# A nanobody against a VOC domain protein from Paenibacillus wynnii

The nanobody covers a patch of the Paenibacillus wynnii VOC domain-containing protein formed by two helices, neighbouring loops and a little strand. Aromatic side chains lie among polar and charged ones on this surface. All structures and binding effects described here come from computation, not from laboratory measurement.

Target sequence: MLRVATVEIPVTDLDESISWYSKYLGTTILTKTNHTAMLTCSTTNSPGNPTLYLVETSDNERLSFRSSHTGITHSVIDFYVPDLESFHAFLAENGVQVSPLHLFPDTKGLGGFGFSDSSGNSFGATNIVHS

Starting nanobody: EVQLVESGGGLVQPGGSLRLSCTTSTSSFRILITGWYRQAPGKQRELVASIFSDGSTNYADSMKGRFTISRDNARNTVFLEMNNLTTEDTAVYYCNAPGFTEEGYFKSYWGQGTQVTVSS

Folding the sequences together gives this model.
Amino acid sequence: MLRVATVEIPVTDLDESISWYSKYLGTTILTKTNHTAMLTCSTTNSPGNPTLYLVETSDNERLSFRSSHTGITHSVIDFYVPDLESFHAFLAENGVQVSPLHLFPDTKGLGGFGFSDSSGNSFGATNIVHS
Amino acid sequence: EVQLVESGGGLVQPGGSLRLSCTTSTSSFRILITGWYRQAPGKQRELVASIFSDGSTNYADSMKGRFTISRDNARNTVFLEMNNLTTEDTAVYYCNAPGFTEEGYFKSYWGQGTQVTVSS
């Protein structure tokens, strides 16, 4: 079955970014070179969980895009976080740039928010399950 | 399943000192950070200090120089040393431990709190 194996993420400072991802996303290092690091979010073997591949670069492009039809900036990657409110509070209280927590009415707390890593990549967090 | 047990609160005079402890009960939960928070009557809960698993620390600006957070890894205990206490430090102090399960799910656990009262 075809599946997402790895997401590649441009970062400004590799060692700083390894620390950031460990502190806020709970990643651990699978492999590291002088300018790259392969990270995992899980200590168990889960084929549905892609690895995160940090690539140090002086390039200014970061993970986000703007819809030309709406003008809205989109994150490229959304993380699944069941305890969304606690994660939002954790990130906000520790100085991570976050958007407001948005919960959909009549969904018993389903929603999401956006956040950025230390290199300027834009991500989302959601407790919505897409089966 | 994760239990956080706070201790060390009590009554102290202004200018006094206290040492709070927070002990965690489990090894299967990957704690990212342990934080001390406080909540005074009628006020919002606020961060006091935090310490990451790698030993790096963070302090609220108003606490710098008076409070020290530290960790004893052998005892799974995080300490908050509070010096030069004033009546404005009177609050319930809570420890909090956000982290990840082995499956990769984020969880955040709170202790029940310990009362600190600064009164002459």

Residues are numbered sequentially along each chain, not by an antibody scheme. Every substitution is in the binder, and each trial is compared with the parent sequence, the best design up to that point.

## The binder's loops over the two helices

Trial 1 makes Pro98Tyr in CDR3, where the proline rests against target Phe90. The variant is predicted to perform far worse than the parent sequence. It yields no reliable bound structure, so the contacts cannot say why. The loop may tolerate the change poorly in this particular background.

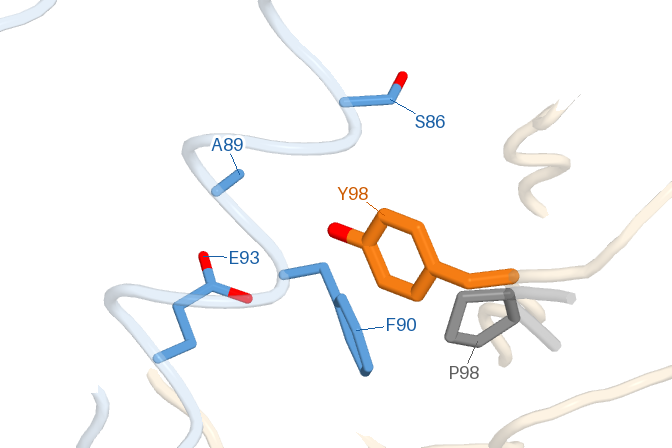
Pro98Tyr near target Ser86, Ala89, Phe90 and Glu93, with the old side chain gray, the new one orange and target residues blue. The close-ups each come from a single predicted structure, whose polar contacts are dashed; the discussion ignores those that don't recur across predictions.

Trial 2 is Arg30Gln + Phe52Leu. In CDR1, Arg30 hydrogen-bonds to the backbone of target Gly26 and Cys41 and touches Thr43, while Phe52 in CDR2 lies against target Lys23 and Tyr24. The pair is expected to lower affinity sharply, and the binder cannot be placed with confidence. Glutamine gives up reach and charge, and leucine gives up a ring, but their effects cannot be separated.

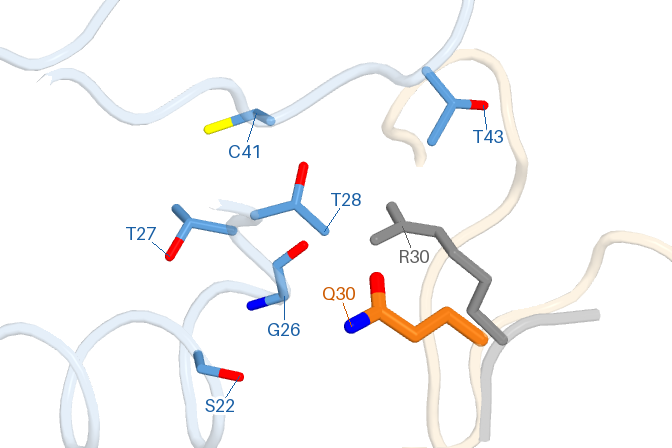
Arg30Gln beside target Gly26, Thr28, Cys41 and Thr43.

Trial 3 makes Phe106Glu, replacing a CDR3 ring that sits against target Ser86, Phe87 and Phe90. After this substitution, the predicted affinity is much lower. No dependable complex emerges, plausibly because a carboxylate is costly to bury beside phenylalanines.

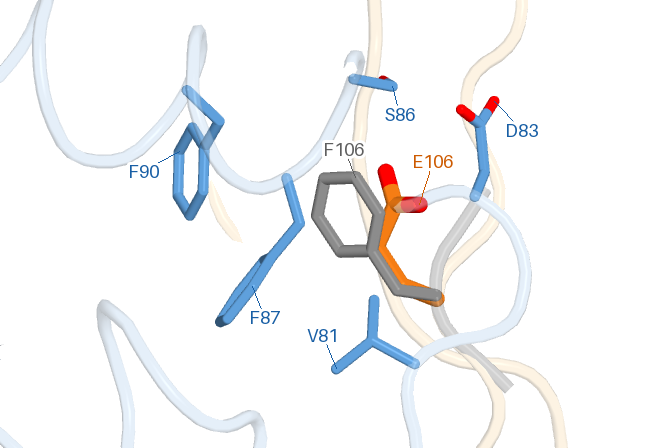
Phe106Glu facing target Ser86, Phe87 and Phe90.

Trial 4 makes Phe52Asn alone, at the contact with target Lys23 and Tyr24. This variant is predicted to bind less tightly than the parent sequence. Its position on the target is uncertain. A small amide probably cannot cover the lysine's hydrocarbon stem and the tyrosine as a ring does.

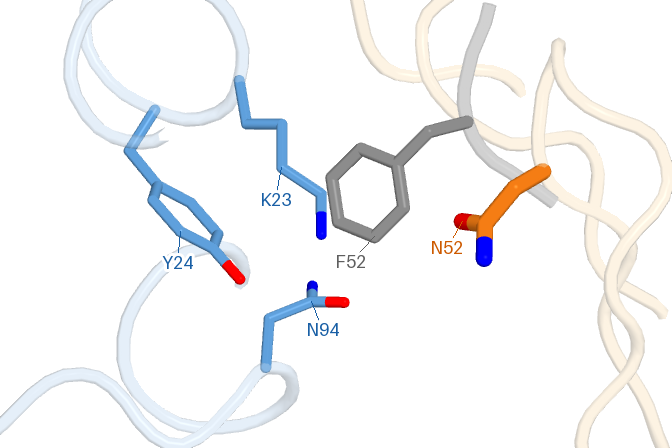
Phe52Asn near target Lys23, Tyr24 and Asn94.

Trial 5 makes Phe106Tyr, adding a hydroxyl to the ring that meets target Ser86, Phe87 and Phe90. The computed outcome, relative to the parent sequence, is a large loss. With no trustworthy bound model, the cost of so small a change in this background is unexplained.

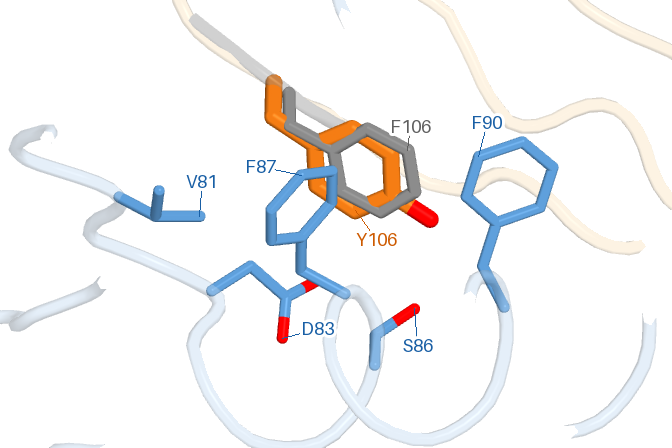
Phe106Tyr among target Val81, Ser86, Phe87 and Phe90.

## CDR1 and CDR3 around target Phe90

Trial 6 makes Leu32Thr in CDR1, where the leucine touches target Phe90. The variant is predicted to perform far better than the parent sequence. Thr32 retains that contact, leans on target Lys23 and hydrogen-bonds to its backbone, while binder Phe100 gains a contact with target Tyr24. Threonine probably suits a spot between the helices because it offers both a methyl group and a hydroxyl. Leu32Thr is carried forward.

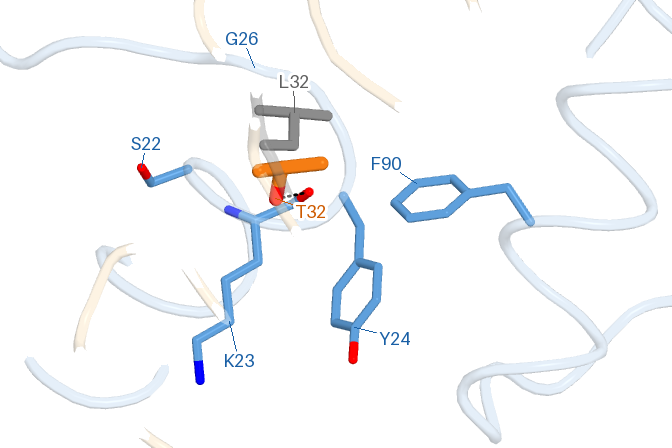
Leu32Thr with target Lys23, Tyr24 and Phe90.

Trial 7 makes Phe106Leu, exchanging the ring against target Ser86, Phe87 and Phe90 for a branched chain. It is expected to lower affinity greatly. Leu106 reaches both phenylalanines but not Ser86, and binder framework residue Tyr37 loses its hydrogen bond to target Glu93. Hydrophobicity alone seems insufficient here.

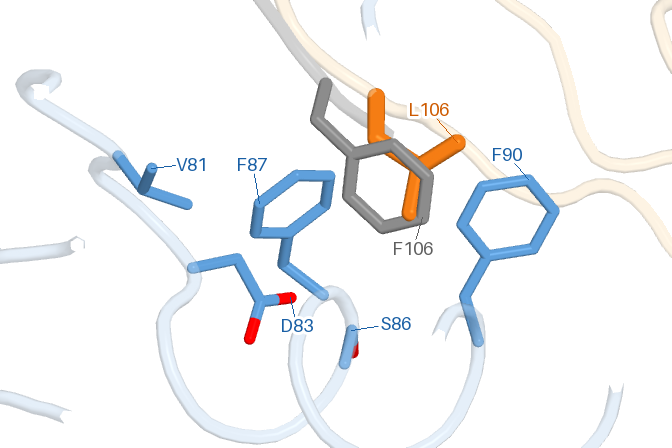
Phe106Leu opposite target Ser86, Phe87 and Phe90.

Trial 8 makes Ile33Arg at another CDR1 residue touching target Phe90. After this substitution, the modelled affinity is higher. Arg33 stays against Phe90, extends to target Asn94 and forms a salt bridge with Glu93. Binder Arg30 also picks up contact with target Thr43. The arginine's long stem probably preserves the nonpolar contact while its charged tip pairs with the acid. Ile33Arg joins the parent sequence.

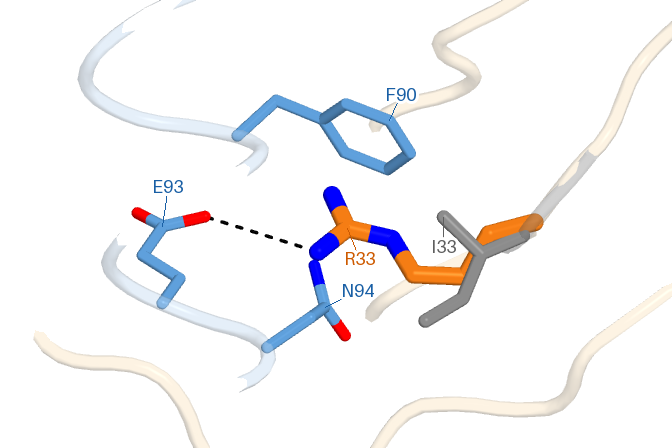
Ile33Arg beside target Phe90, Glu93 and Asn94.

Trial 9 makes Phe106Tyr again, at the ring against target Ser86, Phe87 and Phe90, now with Thr32 and Arg33 present. The variant is predicted to bind about as tightly as the parent sequence. Tyr106 keeps those contacts, adds target Val81 and hydrogen-bonds to Ser86, including its backbone. The new bonds may only repay the cost of taking the hydroxyl out of water. The contrast with trial 5 suggests that the revised CDR1 makes the interface more forgiving. Phe106 stays.

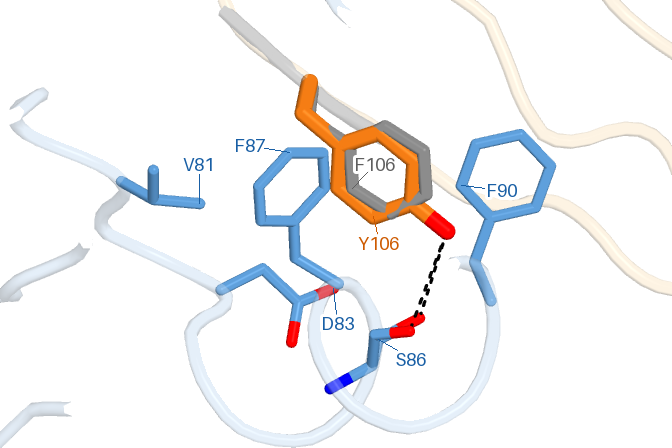
Phe106Tyr near target Val81, Ser86, Phe87 and Phe90.

## The target's Cys41–Thr44 loop and the adjoining helices

Trial 10 makes Glu102Leu in CDR3, where the residue's backbone hydrogen-bonds to target Ser42 and Thr43. The predicted outcome is a wash, and the parent sequence stands. Leu102 makes the same bonds, although binder Arg30 loses its hold on target Cys41 and Thr43. The side chain probably matters little because the main chain does the binding.

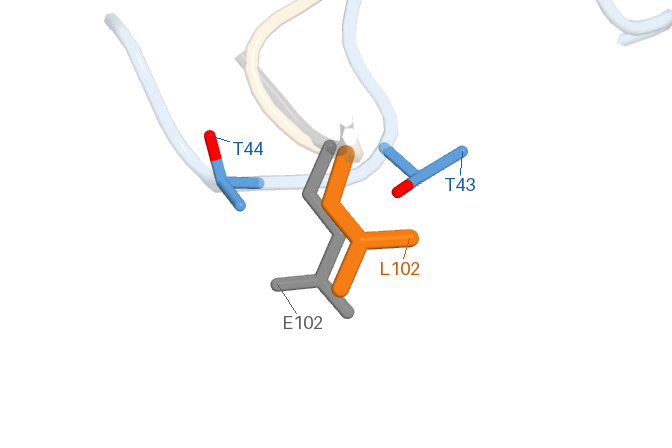
Glu102Leu next to target Thr43 and Thr44.

Trial 11 is Asp54Glu + Phe106Tyr. Asp54 in CDR2 forms a salt bridge with target Lys23, and Phe106 contacts target Ser86, Phe87 and Phe90. In the prediction, the variant performs on par with the parent sequence. Glu54 maintains the bridge, and Tyr106 again adds Val81 and a hydrogen bond to Ser86. Since tyrosine alone is neutral in this background, the flexible lysine seems to accept either acid. Neither substitution is kept.

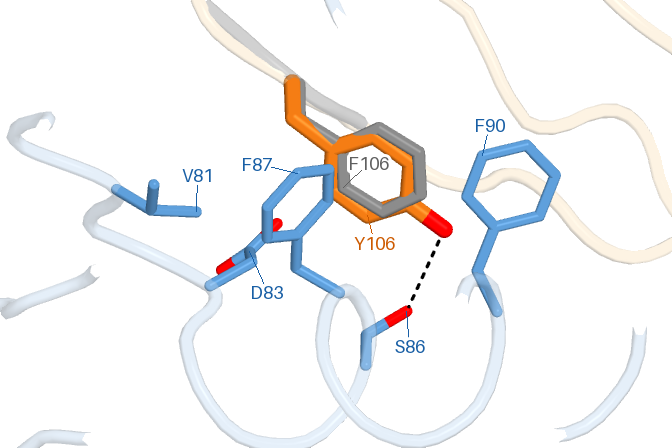
Phe106Tyr, one substitution of the pair, with target Val81, Ser86, Phe87 and Phe90.

Trial 12 is Pro98Phe + Phe106Leu. Both original residues touch target Phe90, and Phe106 also meets Ser86 and Phe87. The combination is expected to weaken binding severely, and it gives no convincing docked arrangement. Leucine at 106 is damaging by itself in trial 7, so little can be concluded about Phe98.

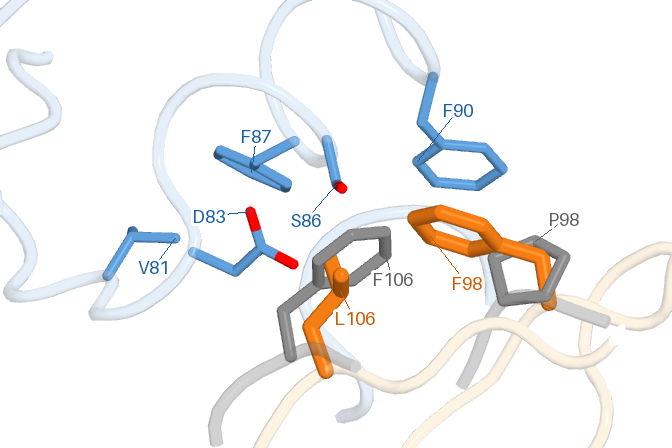
Pro98Phe + Phe106Leu, with target Val81, Asp83, Ser86, Phe87 and Phe90.

Trial 13 makes Phe106Leu alone, removing the ring from target Ser86, Phe87 and Phe90 with Arg33 now in place. Afterwards, the computed affinity is far lower. Leu106 again misses Ser86. Binder Glu102 loses a backbone hydrogen bond to target Thr43, while binder Asp54 gains a hydrogen bond to target Ser19. A broad, flat ring likely fills this site and seats CDR3 in a way leucine cannot.

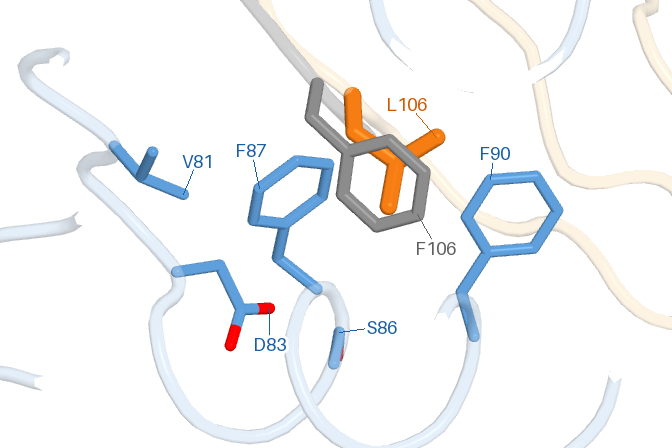
Phe106Leu against target Ser86, Phe87 and Phe90.

Trial 14 makes Glu102Gln, removing the charge from the residue whose backbone binds target Ser42 and Thr43. The variant is predicted to bind about as tightly as the parent sequence and is not kept. The backbone bonds persist, as they do with leucine, which again suggests that the charge contributes little.

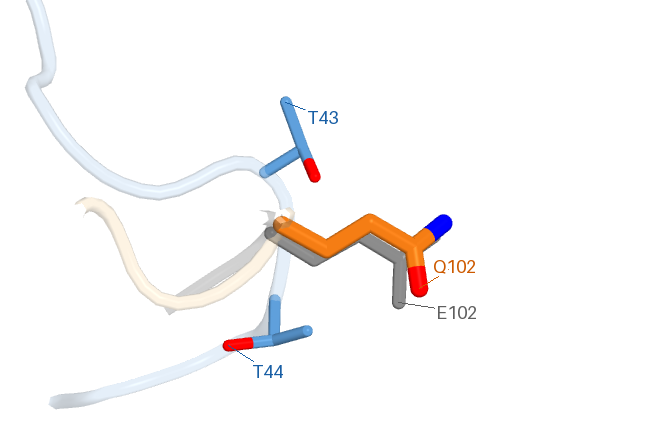
Glu102Gln beside target Thr43 and Thr44.

Trial 15 makes Gly104Lys in CDR3, where the glycine only grazes target Cys41 and Ser42. Against the parent sequence, the modelled outcome is a heavy loss. Lys104 presses on both residues. Binder Arg30 now rests on target Gly26 but loses its Cys41 hydrogen bond and Thr43 contact, and binder Thr32 loses its bond to the backbone of target Lys23. The lysine may crowd CDR1, or CDR3 may need glycine's flexibility.

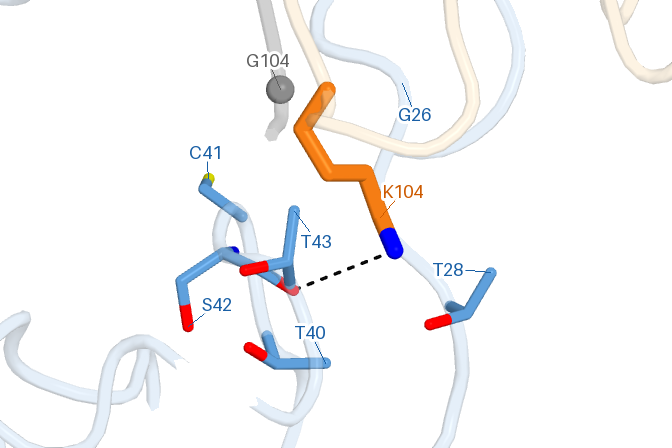
Gly104Lys near target Gly26, Cys41, Ser42 and Thr43.

Trial 16 is Pro98Tyr + Thr101Asp. Pro98 touches target Phe90, and Thr101, also in CDR3, has no lasting contact with the target. The variant is predicted to perform better than the parent sequence, and both substitutions are kept. Tyr98 lies against Phe90, and Asp101 likewise makes no steady contact. Binder Phe52 now reaches Phe90 too, while binder Thr32 stops leaning on target Lys23 but retains the hydrogen bond.

More aromatic contact around Phe90 could explain the gain, but neither substitution can take the credit alone. Pro98Tyr fares very poorly in trial 1, so any benefit probably depends on Asp101, the revised CDR1 or both.

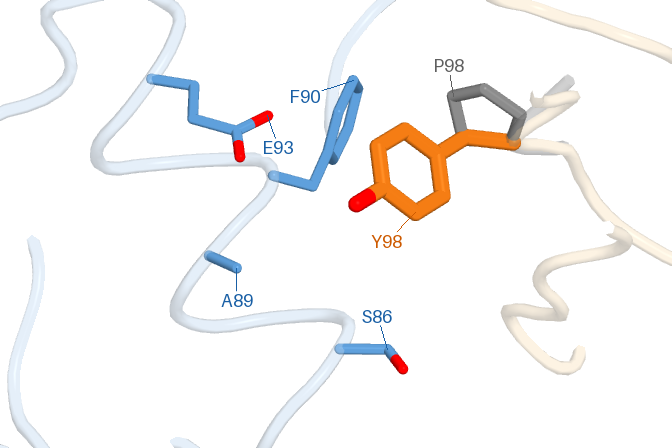
Pro98Tyr near target Ser86, Ala89, Phe90 and Glu93.

## The assembled interface

The best design overall carries Leu32Thr + Ile33Arg + Pro98Tyr + Thr101Asp. It is predicted to bind far better than the starting nanobody, and its interface is modelled with confidence.

Final nanobody: EVQLVESGGGLVQPGGSLRLSCTTSTSSFRITRTGWYRQAPGKQRELVASIFSDGSTNYADSMKGRFTISRDNARNTVFLEMNNLTTEDTAVYYCNAYGFDEEGYFKSYWGQGTQVTVSS

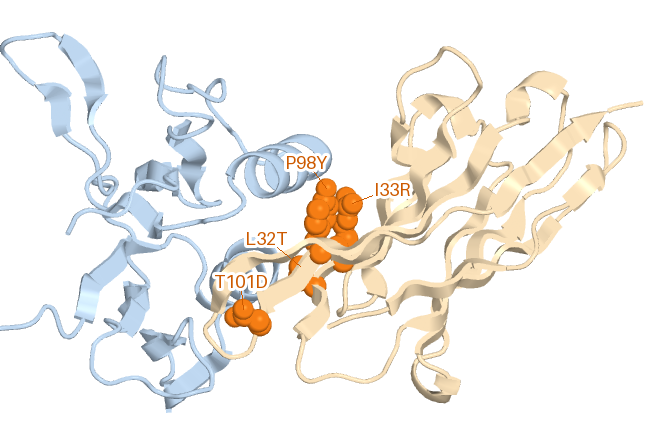
The final complex, with the target pale blue, the binder pale orange and the side chains that differ from the start as orange spheres.

## What the target wants from a binder

The predictions favor an interface centered on target Phe90, surrounded by binder residues 32, 33, 52, 98 and 106. Position 106 needs an aromatic ring: phenylalanine is the safest choice, and tyrosine is tolerated once CDR1 is revised. Phenylalanine is also preferred at 52, over target Lys23 and Tyr24. Tyrosine at 98 is supported only alongside Thr32, Arg33 and Asp101.

Around this core, the models favor residues that keep nonpolar contact while reaching a polar partner: threonine at 32 for the backbone of target Lys23, and arginine at 33 for target Glu93. Either acid at 54 pairs with Lys23. Position 102 binds through its backbone and accepts glutamate, glutamine or leucine. Binder Arg30 is worth retaining for its bond to target Gly26, though it is never changed alone. Binder Tyr37, Ser56, Phe100, Tyr105 and Ser108 also touch the target but are untested.

The predictions argue against leucine or glutamate at 106, asparagine at 52, the Arg30Gln + Phe52Leu pair, and lysine in place of Gly104 beside the target's loop.